Scientist: We have a nanobody and its target, a Mor transcription activator domain-containing protein from Alphaproteobacteria. How does the starting design sit?

Target: MTLPRPIGAIARFAQIIGPEAAFRLAEAHGGTRVYVPHKAAGSDLAKIIGDDAAALMTTEWQGVQVKIPVAREWRCVTYRSRGDTYDDIALRLGCDISTVHKILRAQQMTHVQLDFFPADLRP

Starting nanobody: QVQLVESGGALVQPGGSLRLSCAASGFTILFAIVRWYRQAPGKEREWVAGMFVARGRTSYEDSVKGRFTISRDDARNTVYLQMNSLKPEDTAVYYCNVKELRNYWGQGTQVTVSS

Structure prediction before any mutation:
Amino acid sequence: MTLPRPIGAIARFAQIIGPEAAFRLAEAHGGTRVYVPHKAAGSDLAKIIGDDAAALMTTEWQGVQVKIPVAREWRCVTYRSRGDTYDDIALRLGCDISTVHKILRAQQMTHVQLDFFPADLRP
Amino acid sequence: QVQLVESGGALVQPGGSLRLSCAASGFTILFAIVRWYRQAPGKEREWVAGMFVARGRTSYEDSVKGRFTISRDDARNTVYLQMNSLKPEDTAVYYCNVKELRNYWGQGTQVTVSS
């Protein structure tokens, strides 16, 4: 799976649990607090991000409530790169379409200057 | 095997209620957008309601706001459309669309509102 480089506070999560798991975590829980259980297996967290990622989170934060970044910018560019319409993105992010336009315009300038993750021409 | 099945369509009188189901198997809809569309005879398919399943965020076409409610059951990998205060204008084949990377459509379920 090809994801653009994580943007903002979610990057720390991506380093710890991997970018795919961090992306799913932000989709499910962005802007909220998540209790990290002492045991990952069978947990609600593991159902969202998978057993391996949940175990990594448990190692890092077991017994703690962790605030999950919304990762709005990273999610926005990722959805667009996958072919989502602006309306799709607005619905996924919970923002109005003008916010989607603003983010994509700003990130297009940044995107021109930065590489995506390796693997293909363009993610 | 991937499958997407709508159900719940029926004949009802004006003012009645129905609940449609969009059940997915072979893949999770948790991170998808689920949308309901409808198509009346001789008309173009029109959007009715949508949900980003992971957060339960919904949106509705103006003519159904307050009458229709989209909801989910994560354990059953299913999204519902509860339709209340049905009007003859709601008569159509209702389709479920599920979108993440791939775009899936159900077969449609007929709703008829007639006295």
């Amino acid at each position: 799976m090809t994801l653009p480089r994580p943007i903002g506070a979610i990057a720390r999560f991506a380093q710890i649990i991997g970018p795919e798991a961090a992306f799913r975590l932000a989709e499910a829980h962005g802007g909220t607090r998540v209790y990290v259980p002492h045991k990952a297996a069978g947990s609600d967290l593991a159902k969202i991000i998978g057993d391996d990622a949940a175990a990594l989170m448990t190692t890092e934060w077991q017994g703690v409530q962790v605030k999950i970044p919304v990762a709005r910018e990273w999610r926005c560019v990722t959805y667009r790169s996958r072919g989502d319409t602006y309306d799709d993105i607005a619905l996924r992010l919970g923002c109005d379409i003008s916010t989607v336009h603003k983010i994509l315009r700003a990130q297009q300038m940044t995107h021109v200057q930065l590489d995506f993750f390796p693997a293909d021409l363009r993610p | 095997q991937v499958q997407l099945v709508e159900s719940g369509g029926a004949l009802v009188q004006p003012g009645g209620s129905l609940r449609l189901s969009c059940a997915a198997s072979g893949f999770t809809i948790l991170f998808a957008i689920v949308r309901w569309y409808r198509q009346a005879p001789g008309k173009e398919r029109e959007w009715v309601a949508g949900m980003f399943v992971a957060r339960g965020r919904t949106s509705y076409e103006d003519s159904v706001k307050g009458r229709f409610t989209i909801s989910r059951d994560d354990a059953r990998n299913t999204v519902y459309l509860q339709m209340n205060s049905l009007k003859p204008e709601d008569t159509a084949v209702y389709y479920c669309n599920v979108k993440e990377l791939r775009n899936y459509w159900g077969q449609g379920t007929q709703v008829t509102v007639s006295s």

Colleague: All three CDRs meet a largely helical surface. Numbering each chain sequentially, the binder's F31 lies against target R24 and E27, while its I33 and F52 share target L91 and R92. Binder R35 and K99 form salt bridges with target D88, and binder E100 forms one with target R24. The structures and binding changes all come from computation, with nothing measured in a lab.

Scientist: What does F31K in CDR1 do?

Colleague: It is predicted to weaken binding sharply. Phenylalanine rests against target R24 and E27, with a backbone hydrogen bond to R92. With lysine, the model cannot place the binder reliably. Losing the ring and bringing positive charge near R24 may both hurt.

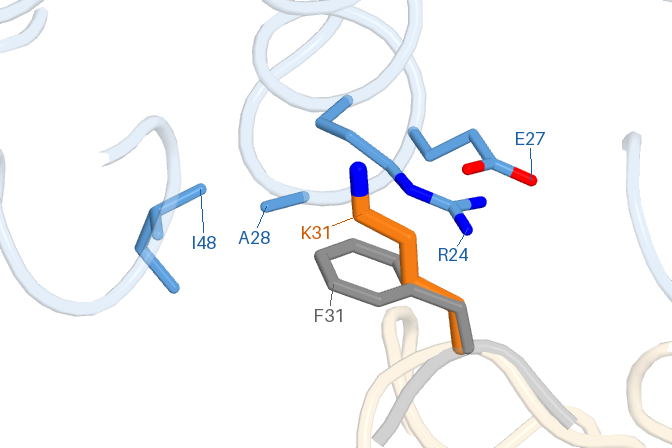
F31K laid onto the earlier pose, with the old side chain gray, the new one orange and target R24, E27, A28 and I48 blue. Only one of the repeated predictions is pictured each time, with dashes for its possible hydrogen bonds; the text follows the consensus of the predictions, so the two can differ.

Scientist: And F31M?

Colleague: That comes out behind the starting design in the prediction. Methionine keeps the contact with target E27 and the backbone bond to R92 but loses R24, while binder K99 gains a hydrogen bond to target G83's backbone. A flexible chain probably covers this patch less well than a flat ring.

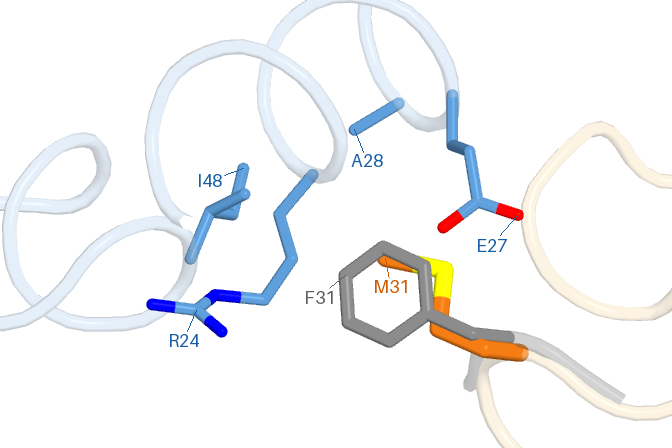
F31M beside target R24, E27, A28 and I48.

Scientist: How about F52Y in CDR2?

Colleague: Predicted binding is much weaker. Phenylalanine nestles against target E27, L91 and R92, but the tyrosine variant has no dependable pose. The added hydroxyl may lack room or a hydrogen-bond partner.

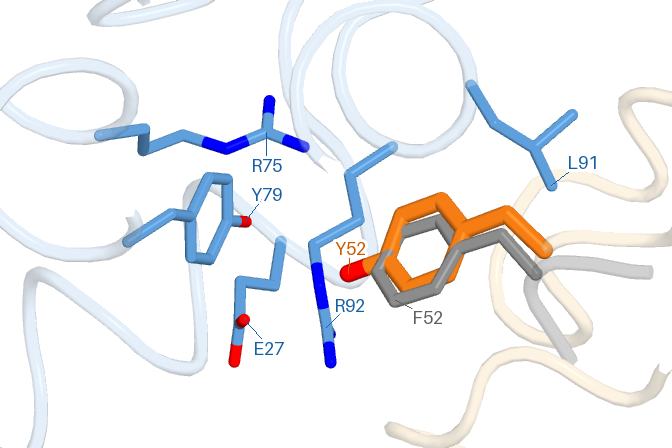
F52Y among target E27, R75, Y79, L91 and R92.

Scientist: What happens with R55P in the same loop?

Colleague: It falls far behind in the prediction. Arginine touches target A28 and hydrogen-bonds to the G30 backbone, despite the nearby positive charge of R75. Proline leaves the docking uncertain. It cannot donate that bond, and it may also distort the loop.

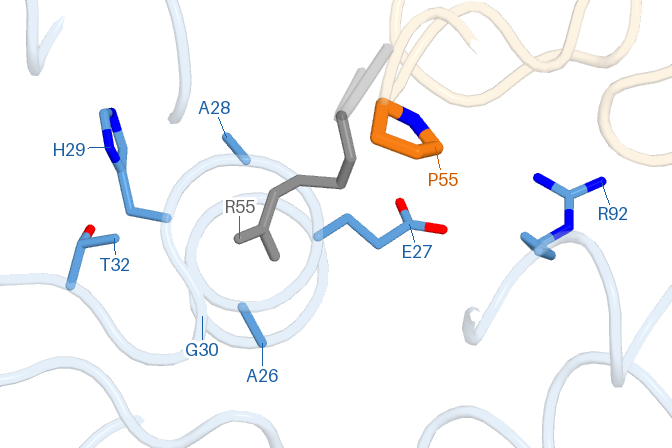
R55P with target A26, E27, A28, H29, G30, T32 and R92.

Scientist: And E100V in CDR3?

Colleague: The model expects a large loss of binding. Glutamate forms a salt bridge with target R24, and with valine no convincing complex emerges. I infer that this arginine-rich patch prefers an acidic partner.

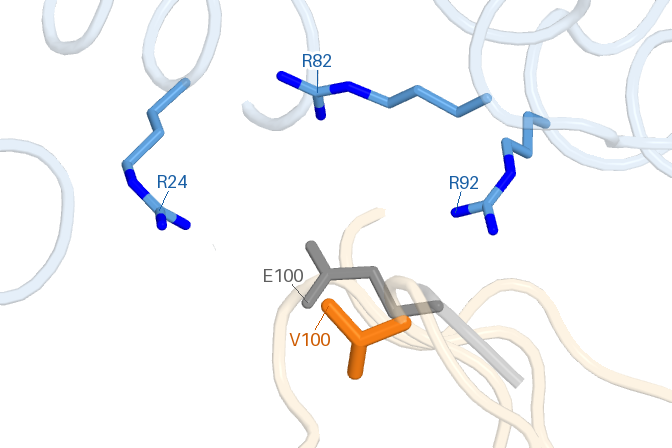
E100V near target R24, R82 and R92.

Scientist: What about I33G in CDR1?

Colleague: This variant comes out well behind in the prediction. Isoleucine fits against target D88, L91 and R92, whereas glycine gives no trustworthy pose. Removing the side chain probably leaves a hollow in the interface.

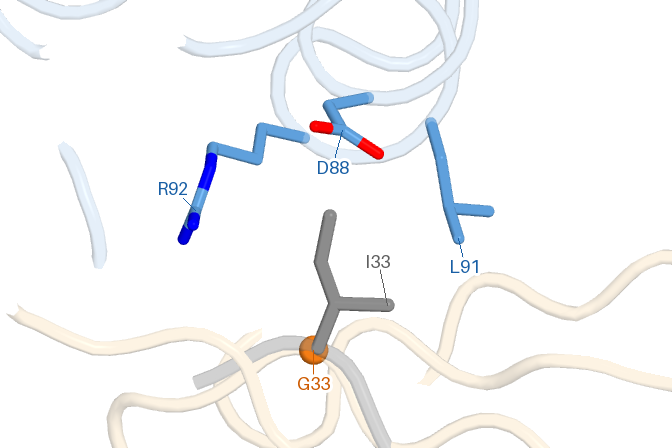
I33G laid onto the earlier pose, beside target D88, L91 and R92.

Scientist: How does S59Y in CDR2 fare?

Colleague: Predicted binding is about unchanged, so the starting design remains the current lead. Serine only grazes target L91, while tyrosine settles against it, and binder E100 gains a backbone hydrogen bond to target R92. These added contacts bring no clear benefit.

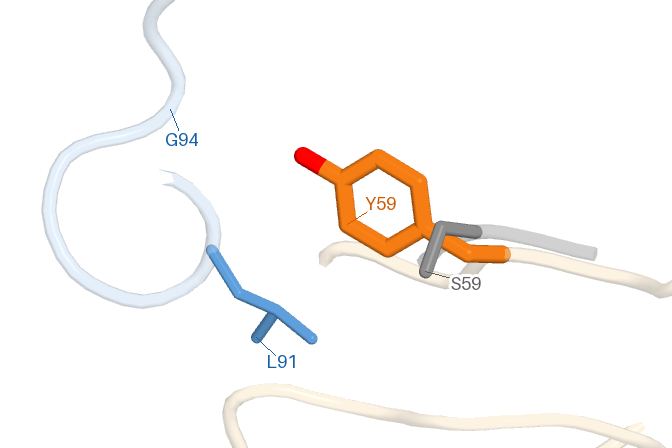
S59Y near target L91 and G94.

Scientist: And R57W, also in CDR2?

Colleague: It is predicted to strengthen binding and becomes the current lead. Arginine lies against target L91 and G94, while tryptophan spreads over R92, L93 and G94. Its broad ring plausibly suits this helix end, and it removes a positive charge from the neighborhood of R92.

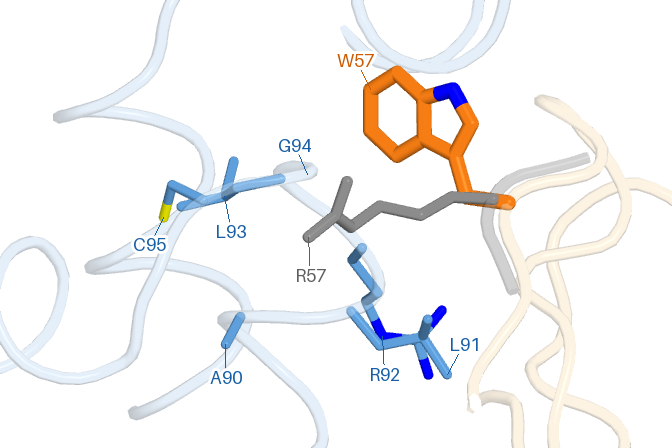
R57W beside target A90, L91, R92, L93, G94 and C95.

Scientist: With W57 in place, what does F31E do?

Colleague: It greatly weakens predicted binding. In the current lead, the ring touches target I48 as well as R24 and E27. With glutamate, the binder's placement is unresolved. An acid might pair with R24, but it would also face E27 and offer little to the nonpolar I48.

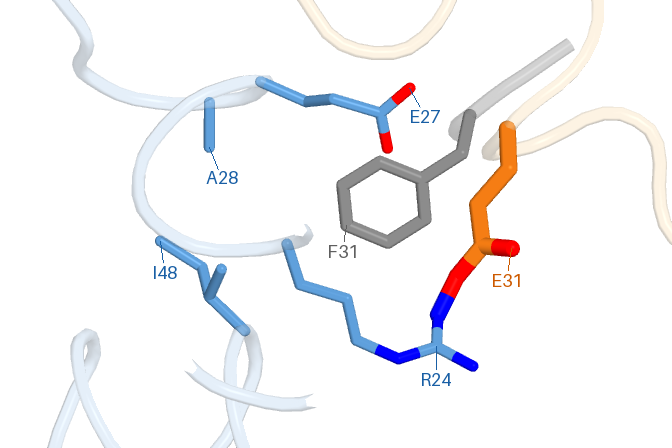
F31E beside target R24, E27, A28 and I48.

Scientist: How about A54W in CDR2?

Colleague: The prediction puts it far behind the current lead. Alanine just brushes target E27 and A28, and tryptophan yields no reliable arrangement. A light contact need not mean spare room, and the large ring may crowd that helix.

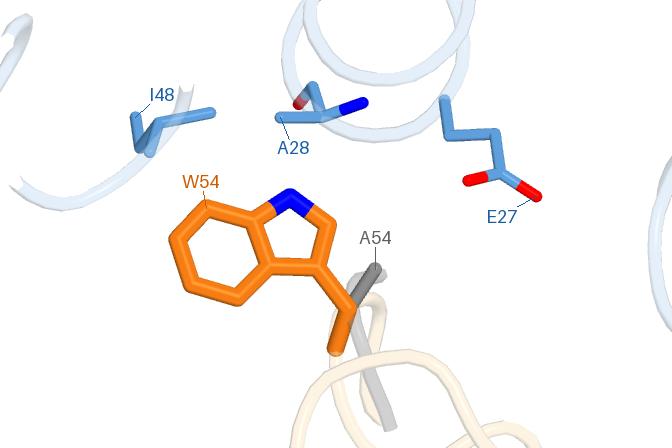
A54W near target E27, A28 and I48.

Scientist: What about F52I?

Colleague: Binding is predicted to weaken considerably. Isoleucine keeps target L91 but loses E27 and R92. Binder I33 also loses target L91, and binder W57 loses target R92, though binder E100 gains a backbone bond to that arginine. The phenyl ring seems to support its neighbors' packing as well as its own.

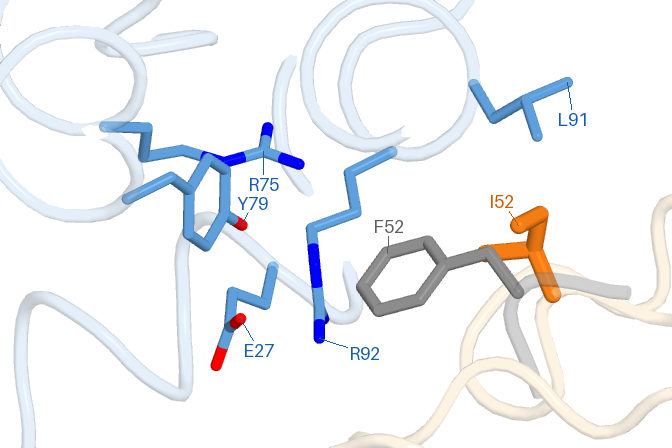
F52I among target E27, R75, Y79, L91 and R92.

Scientist: And I33L?

Colleague: It comes out ahead in the prediction and joins W57 in the current lead. Leucine touches the same target residues, D88, L91 and R92. Binder S59 now meets target L91, while binder R55 loses a hydrogen bond to target A28's backbone and binder K99 loses its salt bridge to target D88. The contacts don't readily explain the gain, though leucine's different branching may fit better.

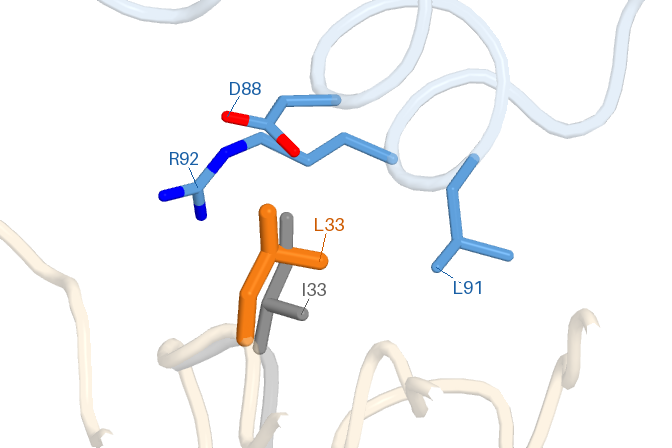
I33L beside target D88, L91 and R92.

Scientist: What does F52I do alongside L33?

Colleague: It again lands far behind in the prediction. Only target L91 remains of the ring's contacts, and binder W57 and S59 lose target R92 and L91, respectively. Binder R55 regains its bond to target A28 and binder K99 touches target D84, but these apparently cannot replace the ring.

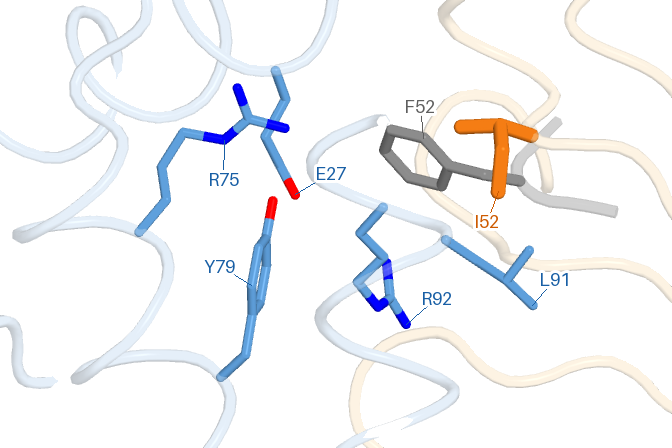
F52I in the L33 design, with target E27, R75, Y79, L91 and R92.

Scientist: How does F31R fare?

Colleague: A steep drop in binding is predicted. The backbone bond to target R92 survives, but the packing against R24 and E27 goes, and arginine puts its charge near R24, where repulsion is likely. Binder S59 also loses target L91. Binder R55 and K99 gain hydrogen bonds to the backbones of target E27 and G83, evidently without compensating.

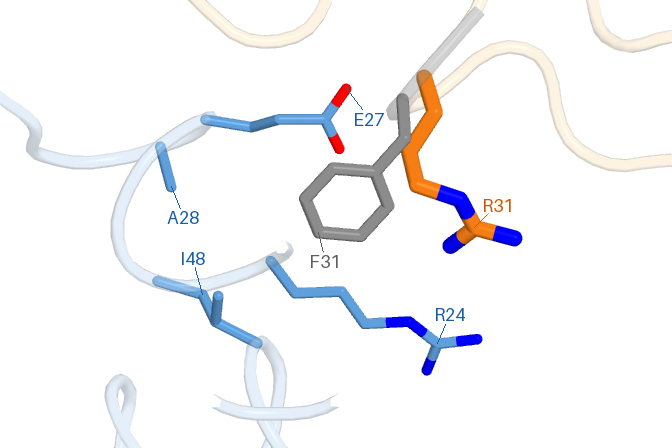
F31R beside target R24, E27, A28 and I48.

Scientist: And G50I in CDR2?

Colleague: That trails the current lead in the prediction. Glycine hardly reaches target L91, and isoleucine presses against it. However, binder F52 and S59 lose that leucine, and binder W57 loses target R92. Binder R55 gains a bond to target A28's backbone, and binder K99 gains contact with target D84 and a salt bridge to D88. The added bulk seems to displace more useful packing than it supplies.

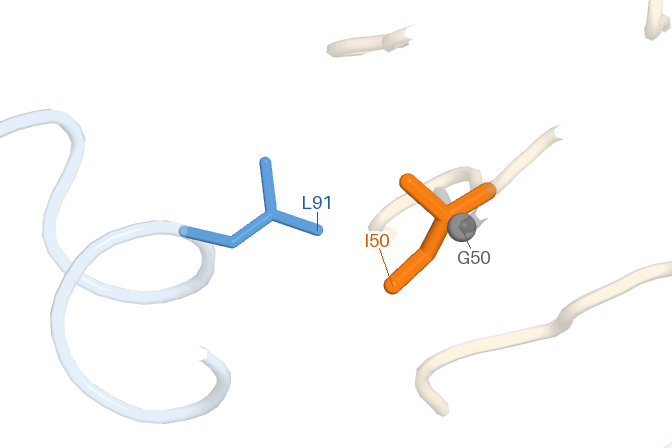
G50I next to target L91.

Scientist: What about F31G?

Colleague: It is predicted to weaken binding. The backbone bond to target R92 stays, but the contacts with R24 and E27 disappear. Like methionine, glycine costs less than the charged replacements did against their leads, suggesting that charge here adds a penalty beyond losing the ring.

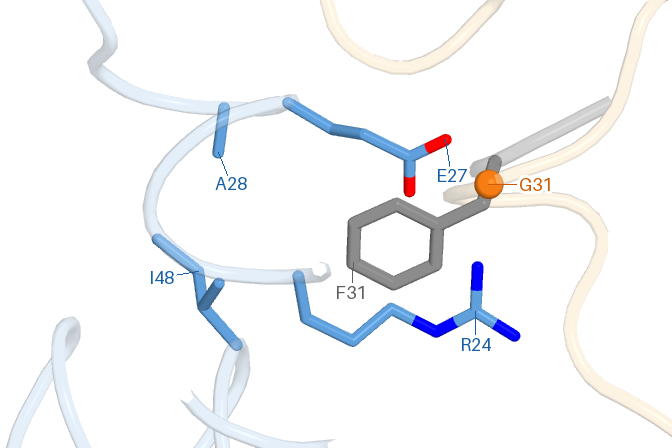
F31G beside target R24, E27, A28 and I48.

Scientist: What happens with E100D?

Colleague: The prediction puts it ahead, and it is carried into the current lead. In the preceding lead, glutamate only skims target R92 and lacks its original salt bridge. Aspartate pairs with both R24 and R82 on the target, despite the negative E27 nearby. The shorter side chain probably holds its charge in a better place.

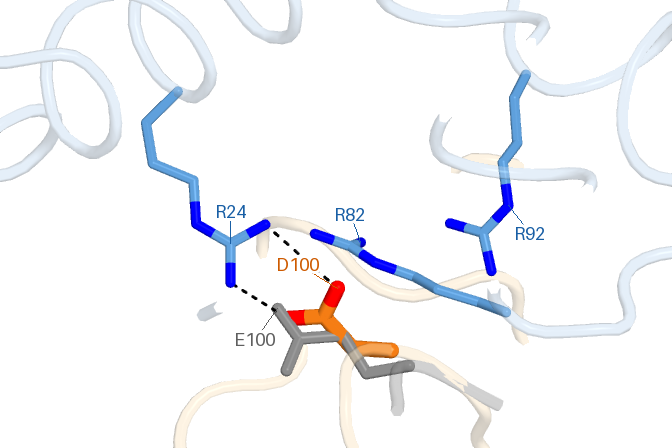
E100D near target R24, R82 and R92.

Scientist: And L33Q?

Colleague: Predicted binding falls by a wide margin. Leucine now rests against target D88 and L91, and with glutamine the model settles on no credible pose. Its polar amide probably suits this packing poorly.

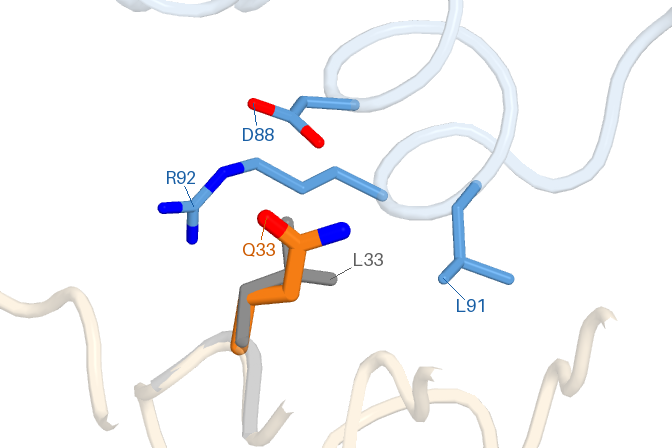
L33Q laid onto the earlier pose, beside target D88, L91 and R92.

Scientist: Which design is best overall?

Colleague: The I33L/R57W/E100D variant, which comes out far ahead of the start in the prediction and has a confidently modelled interface.

Final nanobody: QVQLVESGGALVQPGGSLRLSCAASGFTILFALVRWYRQAPGKEREWVAGMFVARGWTSYEDSVKGRFTISRDDARNTVYLQMNSLKPEDTAVYYCNVKDLRNYWGQGTQVTVSS

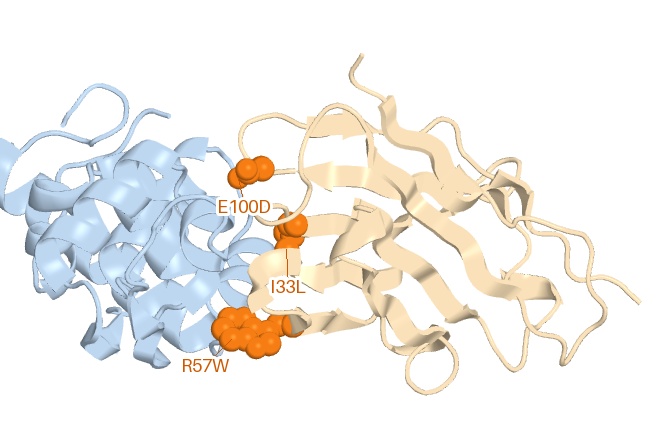
The final complex, with the target pale blue, the binder pale orange and side chains that differ from the start as orange spheres.

Scientist: So what does this target want from a binder?

Colleague: The predictions favor close nonpolar packing around target L91 and R92: leucine at binder position 33, phenylalanine at 52 and tryptophan at 57. They also favor phenylalanine at 31, covering target R24, E27 and I48, and aspartate at 100, pairing with target R24 and R82. Binder R55 keeps its hydrogen bond to target G30's backbone. Binder R35 and K99 form salt bridges with target D88 and D84, respectively, though no variant tests their importance.

On the binder, the predictions argue against replacing F31, especially with a charged residue, and against tyrosine or isoleucine at 52, glycine or glutamine at 33, proline at 55 and valine at 100. They favor keeping positions 50 and 54 small, since added bulk there may disturb the surrounding fit.